Student: The target is a LysR substrate-binding domain-containing protein from Streptomyces: MSRGSDSLVAVVPPDSHLAVLDEVTWTELSLEPFVALQPGIGVRRLTDFGCASAGAAPHAVVTARGVATVAGLVAAGIGVSAVPQAVRPLIGFQPLPVRALVEPTVTREICLLGRDSPPPAAQAFRRAVAEAFA

The starting design is an 82-residue minibinder: SDSDYKLILIRIDENGKVVVIVAVFDDDGNLLSVTTLTFSPSDRKPTFTVTDDDGNVLLEVEVELEDDGDLSVSAREVDPDN

Co-folded model of the target and the binder:
Amino acid sequence: MSRGSDSLVAVVPPDSHLAVLDEVTWTELSLEPFVALQPGIGVRRLTDFGCASAGAAPHAVVTARGVATVAGLVAAGIGVSAVPQAVRPLIGFQPLPVRALVEPTVTREICLLGRDSPPPAAQAFRRAVAEAFA
Amino acid sequence: SDSDYKLILIRIDENGKVVVIVAVFDDDGNLLSVTTLTFSPSDRKPTFTVTDDDGNVLLEVEVELEDDGDLSVSAREVDPDN
């Protein structure tokens, strides 16, 4: 079991061709029917960013309000999705394949307080933490 | 007041728990404090305090993992002098 940042991972039906891969690209994910979360939340912005970074748009076939609903729909074969790694324990009631989502890796960013531009020491600290968790 | 820079990093540990790291820097870029909280996503709204080396509370932080998967972080600066 490896440490990692809170990045988005692919969740796929157990019999999906994506389930045999070690890693799934956003391009590959975007070719499948997609179970989306409601627009306007942070997770949705991250999935939109991942797809857009790959030059793609997901084929959203259904919109859900919560990650448990996403997991249930994926388990039922409605489509694939992407969720932050931190929610995996919340969806463990559905034993779904979870795969690293790459090209790019999309990481949930930090809420910054106080000012717009981080000082150099804060950027160095962020890099050091990322290396320690890698 | 609000001159300090607060950096909040969110990581997942090897047990699947959410690790929140709060680092506070002054205007000159010196590190004032580092606080780490580990919580299970099933926890409602874990809270913790960020203190300086003397134990003074600088910041109160509340973290919530929402049903939609968003991570809500709120932080309130504590100023015991005013």

How does it sit?

Tutor: All structures and binding outcomes here are computational estimates, and none has been measured. The binder's first three strands cover a target helix bearing Ala122, Phe125 and Val129, and reach nearby Phe133. Binder Pro41 and Leu65 lie by target Leu90, while binder Asp70 hydrogen-bonds to the backbone of target Gly42 and Val43.

Student: What does the first step, D2L/V34F/D68T/G69I, do?

Tutor: It is a poorer predicted binder, with no reliable placement on the target. Originally, Val34 touches target Phe125, Asp68 touches target Ile41, and Gly69's backbone bonds to target Arg108. Branched isoleucine may not fit where glycine does, but four simultaneous changes obscure the cause.

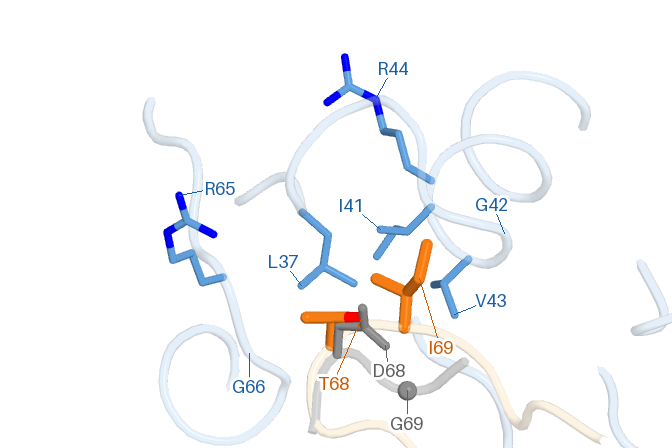
G69I and D68T, overlaid on the earlier pose near target Ile41, Gly42 and Val43, with old side chains gray, new ones orange and target residues blue. Each close-up shows one of several predicted models, with close polar atoms joined by dashes; the text follows the consensus of the predictions, so the two can differ.

Student: And D2E/I21A/V34Q/L71I?

Tutor: That ranks lower, and its position is also uncertain. The starting Ile21 lies against target Phe125, Val129 and Phe133, and Leu71 against target Arg108. Alanine offers that greasy helix much less surface, which may contribute.

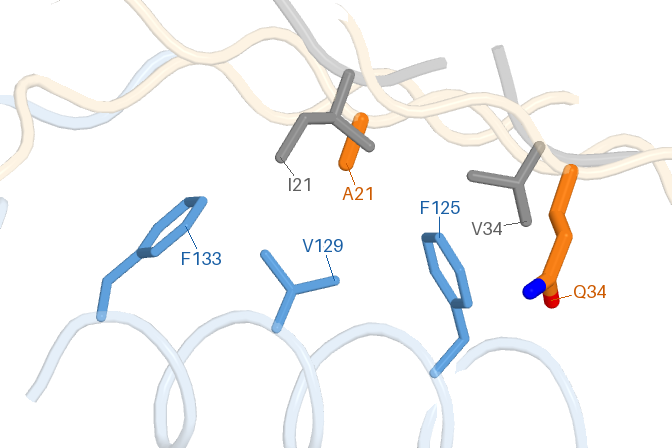
I21A and V34Q beside target Phe125, Val129 and Phe133.

Student: What about V34E/S42L?

Tutor: This is a better predicted binder and becomes the working design. Glu34 still touches target Phe125, presumably through its carbon stem. Ser42 has no consistent partner, whereas leucine in that loop reaches target Pro89 and Leu90. The added hydrophobic contact is a plausible reason, though neither change is tested alone.

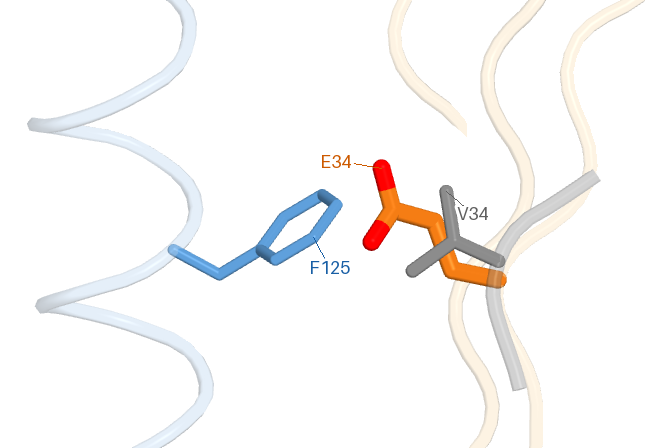
V34E next to target Phe125.

Student: Next is E14D/F25E/L65N/L71A.

Tutor: It ranks far lower and has no dependable pose. In the working design, Glu14 forms a salt bridge with target Arg3, Phe25 covers target Ala121, Ala122 and Phe125, and Leu65 meets target Ala86, Val87 and Leu90. Making both hydrophobic residues polar while trimming Leu71 probably weakens several patches at once.

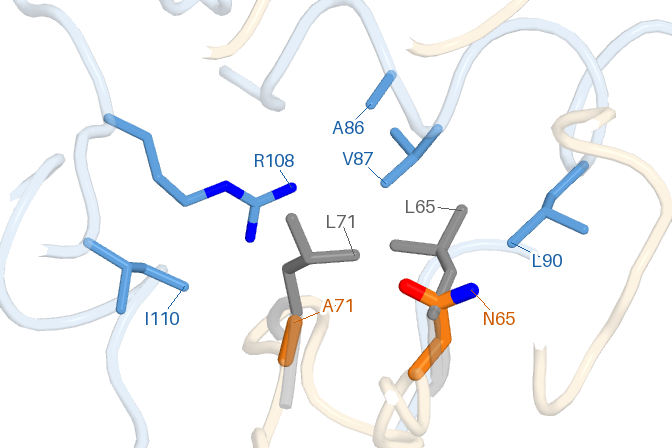
L65N and L71A, overlaid on the earlier pose near target Ala86, Val87, Leu90 and Arg108.

Student: How does I12L/L71F fare?

Tutor: It ranks higher, and both changes stay. In the first strand, Leu12 keeps isoleucine's backbone bond to target Gly4 and its contacts with target Asp6 and Ala86, adding Gln85. In the last strand, Phe71 extends beyond target Arg108 to Ala86 and Ile110, so the broad ring seems to fill space that leucine leaves open.

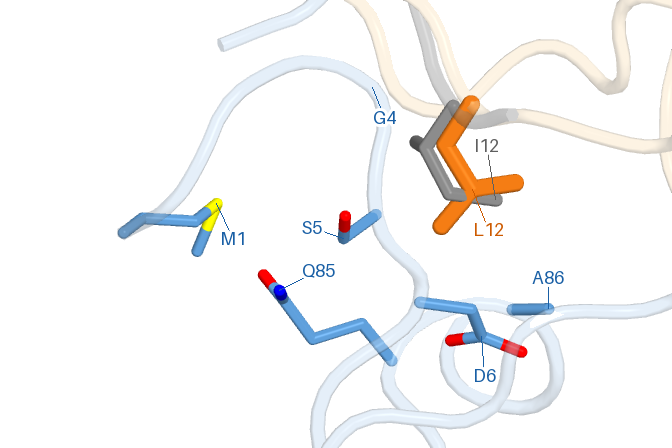
I12L among target Gly4, Asp6, Gln85 and Ala86.

Student: What happens with V19Y?

Tutor: The result is a poorer predicted binder. Val19, in the second strand, rests on target Phe133, but tyrosine finds no lasting contact. Binder Leu9 also loses target Phe125. The larger ring may fit badly and disturb the neighboring packing.

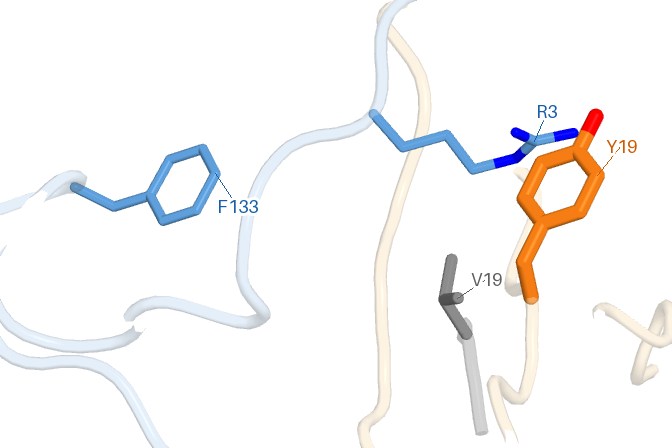
V19Y near target Arg3 and Phe133.

Student: And I8N/D70Y?

Tutor: It ranks much lower, with no trustworthy placement. Ile8 ordinarily packs against target Leu112, which polar asparagine suits less well. Tyrosine also removes Asp70's carboxylate, a natural partner for the backbone NH groups of target Gly42 and Val43. Either loss could matter.

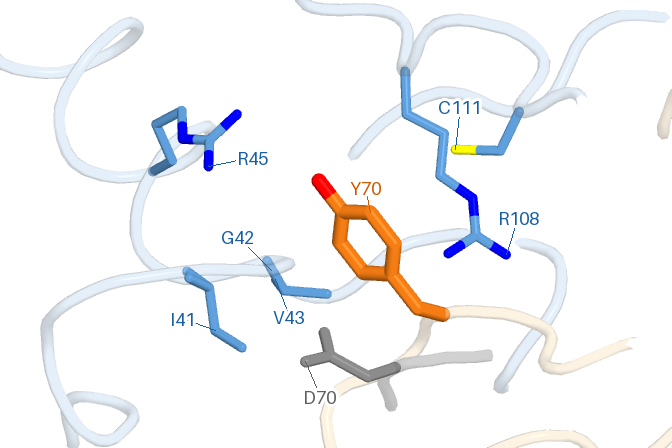
D70Y near target Ile41, Gly42, Val43 and Arg108.

Student: What does K6W do?

Tutor: It makes a better predicted binder and is carried forward. Lys6 only grazes target Leu112, Leu113 and Gly114. Tryptophan settles against that stretch and forms a backbone hydrogen bond with Gly114. Although some contacts elsewhere go, its large ring probably helps seat the first strand along the target's strand.

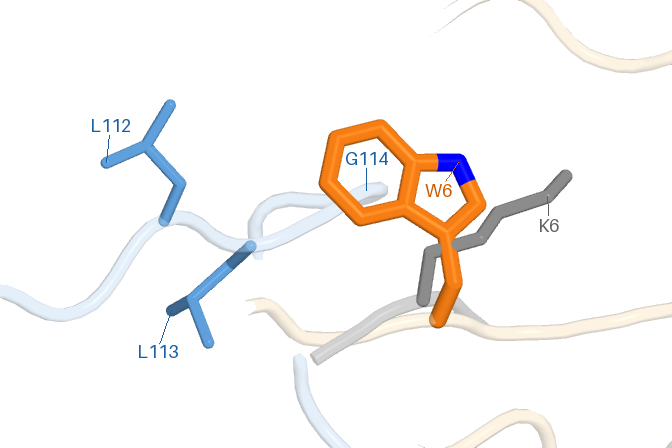
K6W alongside target Leu112, Leu113 and Gly114.

Student: Then D4N/W6P/L12I/L42A?

Tutor: That falls far lower in the ranking. Asn4 preserves the bond to target Arg115, but Pro6 holds only target Gly114, giving up Leu112 and Leu113. Ile12 loses target Ser5 and Gln85, and Ala42 no longer reaches target Pro89 or Leu90. The combined loss of packing is the likely cost.

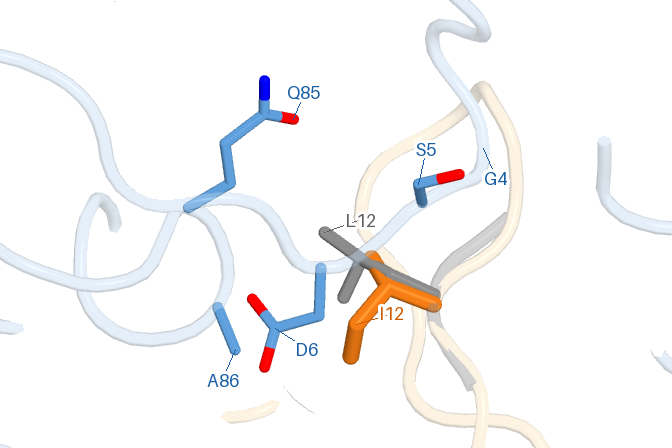
L12I near target Ser5, Asp6, Gln85 and Ala86.

Student: How about I21P/D27E?

Tutor: It is a much poorer predicted binder. Pro21 keeps target Phe125 and Val129 but loses Phe133, and binder Phe25 slips off target Phe125. Loop residue 27 only brushes target Arg115 either way. These shifts do not clearly explain so large a drop.

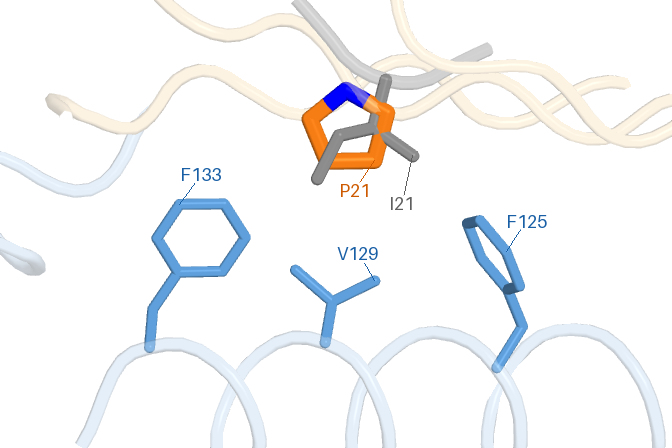
I21P facing target Phe125, Val129 and Phe133.

Student: And D2V/E34L?

Tutor: This pair ranks lower. Val2 lacks Asp2's backbone bond to target Arg115, and binder Leu9 loses target Phe125. Leu34 touches Phe125 just as glutamate does, so the greasier side chain brings no new partner. The cause is unclear.

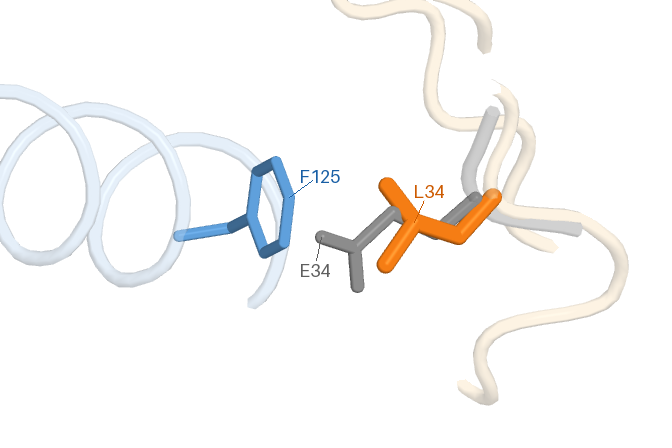
E34L beside target Phe125.

Student: What comes of D2F/E14D/V19I/A23Y?

Tutor: A far poorer predicted binder. Phe2 loses the bond to target Arg115, Asp14 gains one to target Ser2, and Ile19 moves from target Phe133 to Arg3. Tyr23 touches target Phe125, as alanine does, but binder Leu7 and Leu9 both lose it. The bulky tyrosine may be holding the sheet away from the helix.

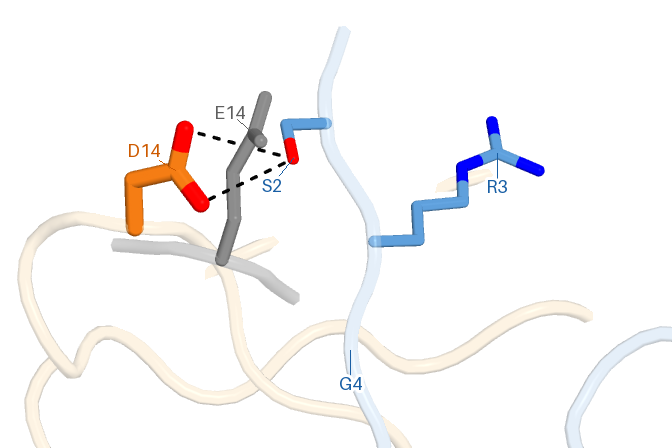
E14D near target Ser2, Arg3 and Gly4.

Student: What about Y5R alone?

Tutor: It ranks lower. Tyr5 nestles among target Leu113, Arg115, Pro118, Pro119 and Ala122, and bonds to Arg115's backbone. Arginine keeps only contact with Arg115, bringing positive charges together. In this setting, lost packing and repulsion probably both count.

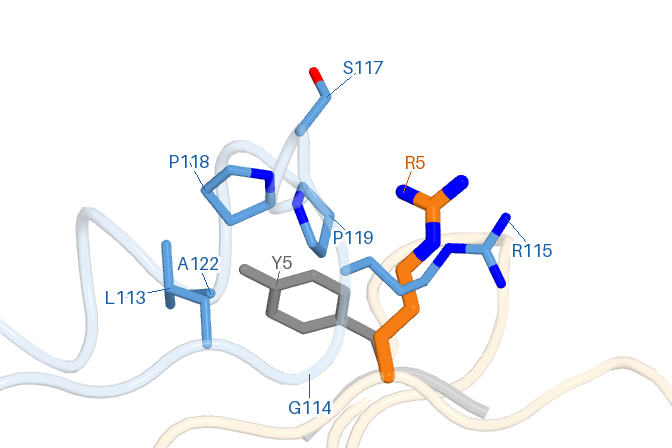
Y5R near target Leu113, Arg115, Pro118 and Ala122.

Student: And Y5R as part of D2P/Y5R/L7I/A23G?

Tutor: The combination ranks higher and becomes the working design. Here Arg5 lies against target Asp116 and Pro118, a more agreeable setting for its charge. Ile7 keeps target Ala122 and Phe125 while adding Cys111, Leu113 and Arg126. Pro2 makes no steady contact, and Gly23 hardly touches Phe125. Removing that side chain may let the first strand settle closer, but no single change can take the credit.

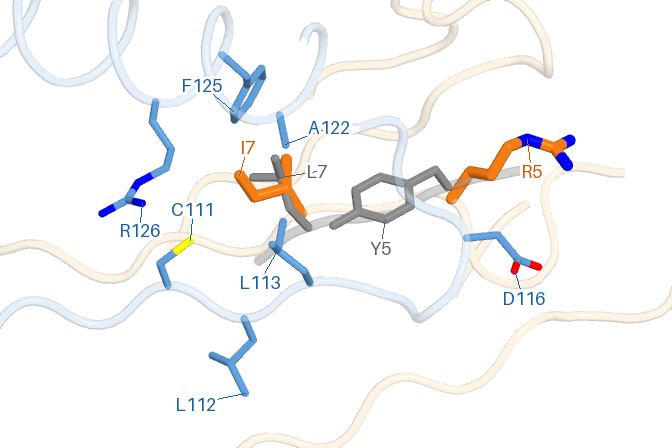
Y5R and L7I near target Cys111, Leu113, Asp116 and Phe125.

Student: How does I10V/I21T/G29Y/F71I compare?

Tutor: It ranks far lower. Val10 retains its backbone bond and packing with target Ile110, and Tyr29 gains a firmer contact with target Pro118. However, Thr21 loses target Val129 and Phe133, and Ile71 loses target Ala86. Thinner hydrophobic coverage at both sites may be responsible.

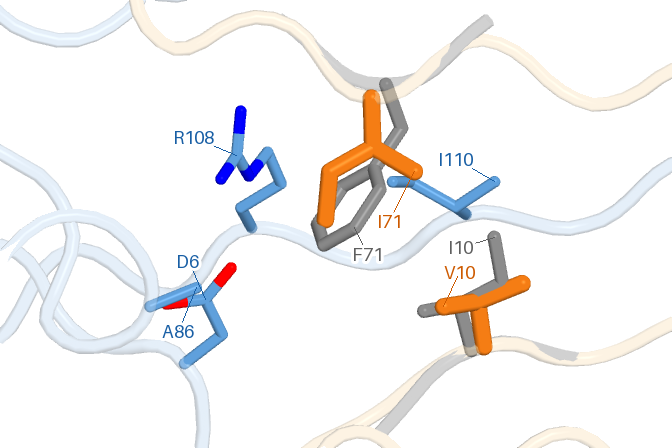
F71I and I10V near target Ala86, Arg108 and Ile110.

Student: What about I21P/L31T?

Tutor: The ranking is essentially unchanged, and the working design stays. Pro21 again holds target Phe125 and Val129 without Phe133, while Thr31 gives up leucine's contact with Phe125. Those contacts appear dispensable in this background.

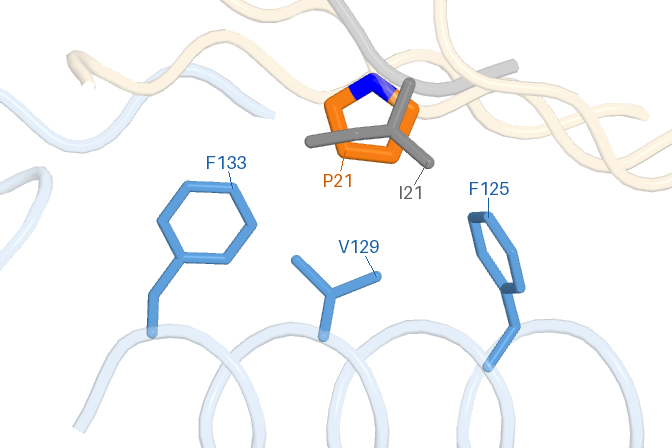
I21P with target Phe125, Val129 and Phe133.

Student: And I21P/D27E/A75V/D81N?

Tutor: This is a better predicted binder, so all four changes are kept. Pro21 packs as in the previous step, and Glu27, Val75 and Asn81 have no consistent target partners, leaving the gain unexplained. Since I21P/D27E ranks far lower in an earlier background, its effect seems to depend on the surrounding sequence.

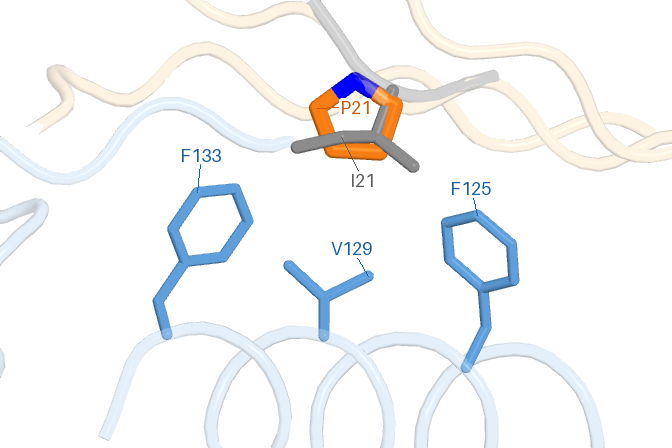
I21P near target Phe125, Val129 and Phe133.

Student: What does L9V/E14R/P21D/L65H do?

Tutor: It gives a much poorer predicted binder. Val9 keeps target Phe125 but loses Cys111, Arg126 and Val129. Arg14 leaves target Arg3, perhaps through repulsion. Asp21 still faces target Phe125 and Val129, and His65 still meets target Ala86 and Leu90, but both put polar groups on greasy surfaces, which is probably unfavorable.

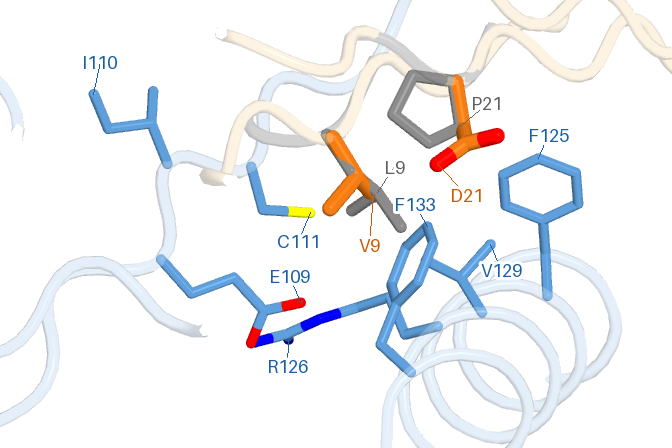
L9V and P21D near target Cys111, Phe125, Arg126 and Val129.

Student: Which design is best overall?

Tutor: The one completed by I21P/D27E/A75V/D81N. It ranks far higher than the start and has a confidently predicted interface: SPSDRWIILIRLDENGKVVVPVGVFDEDGNLLSETTLTFSPLDRKPTFTVTDDDGNVLLEVEVELEDDGDFSVSVREVDPNN

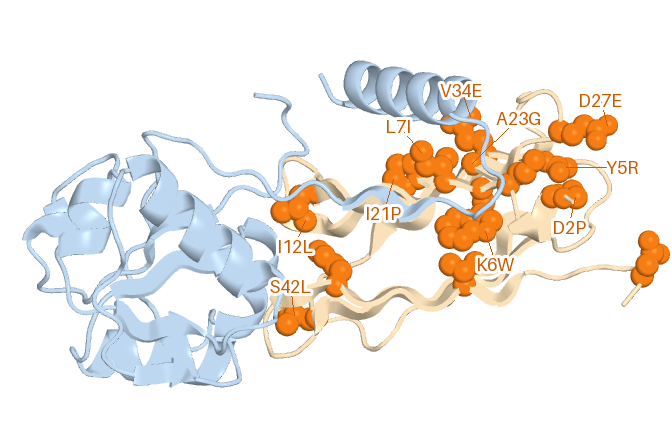
The final complex, with the target pale blue, the binder pale orange and side chains that differ from the start as orange spheres.

Student: So what does this target want from a binder?

Tutor: The predictions favor a first strand whose backbone pairs with the target's, with binder Trp6, Ile8 and Ile10 bonding to target Gly114, Leu112 and Ile110. A large ring at binder position 6 has the clearest support, because that change is tested alone. Hydrophobic Ile7, Leu9, Val19, Pro21 and Phe25 cover the target surface around Phe125. Leu12, Leu42, Leu65 and aromatic Phe71 serve the patch around target Ala86 and Leu90, while Asp70 supplies a carboxylate for the backbone of target Gly42 and Val43.

They disfavor tyrosine at binder position 19 and arginine at position 5 when it sits against target Arg115. Less certainly, since these changes come in groups, they argue against bulk at binder position 23, polar residues at 8, 21, 25 and 65, smaller side chains at 9, 42 and 71, and replacing Asp70.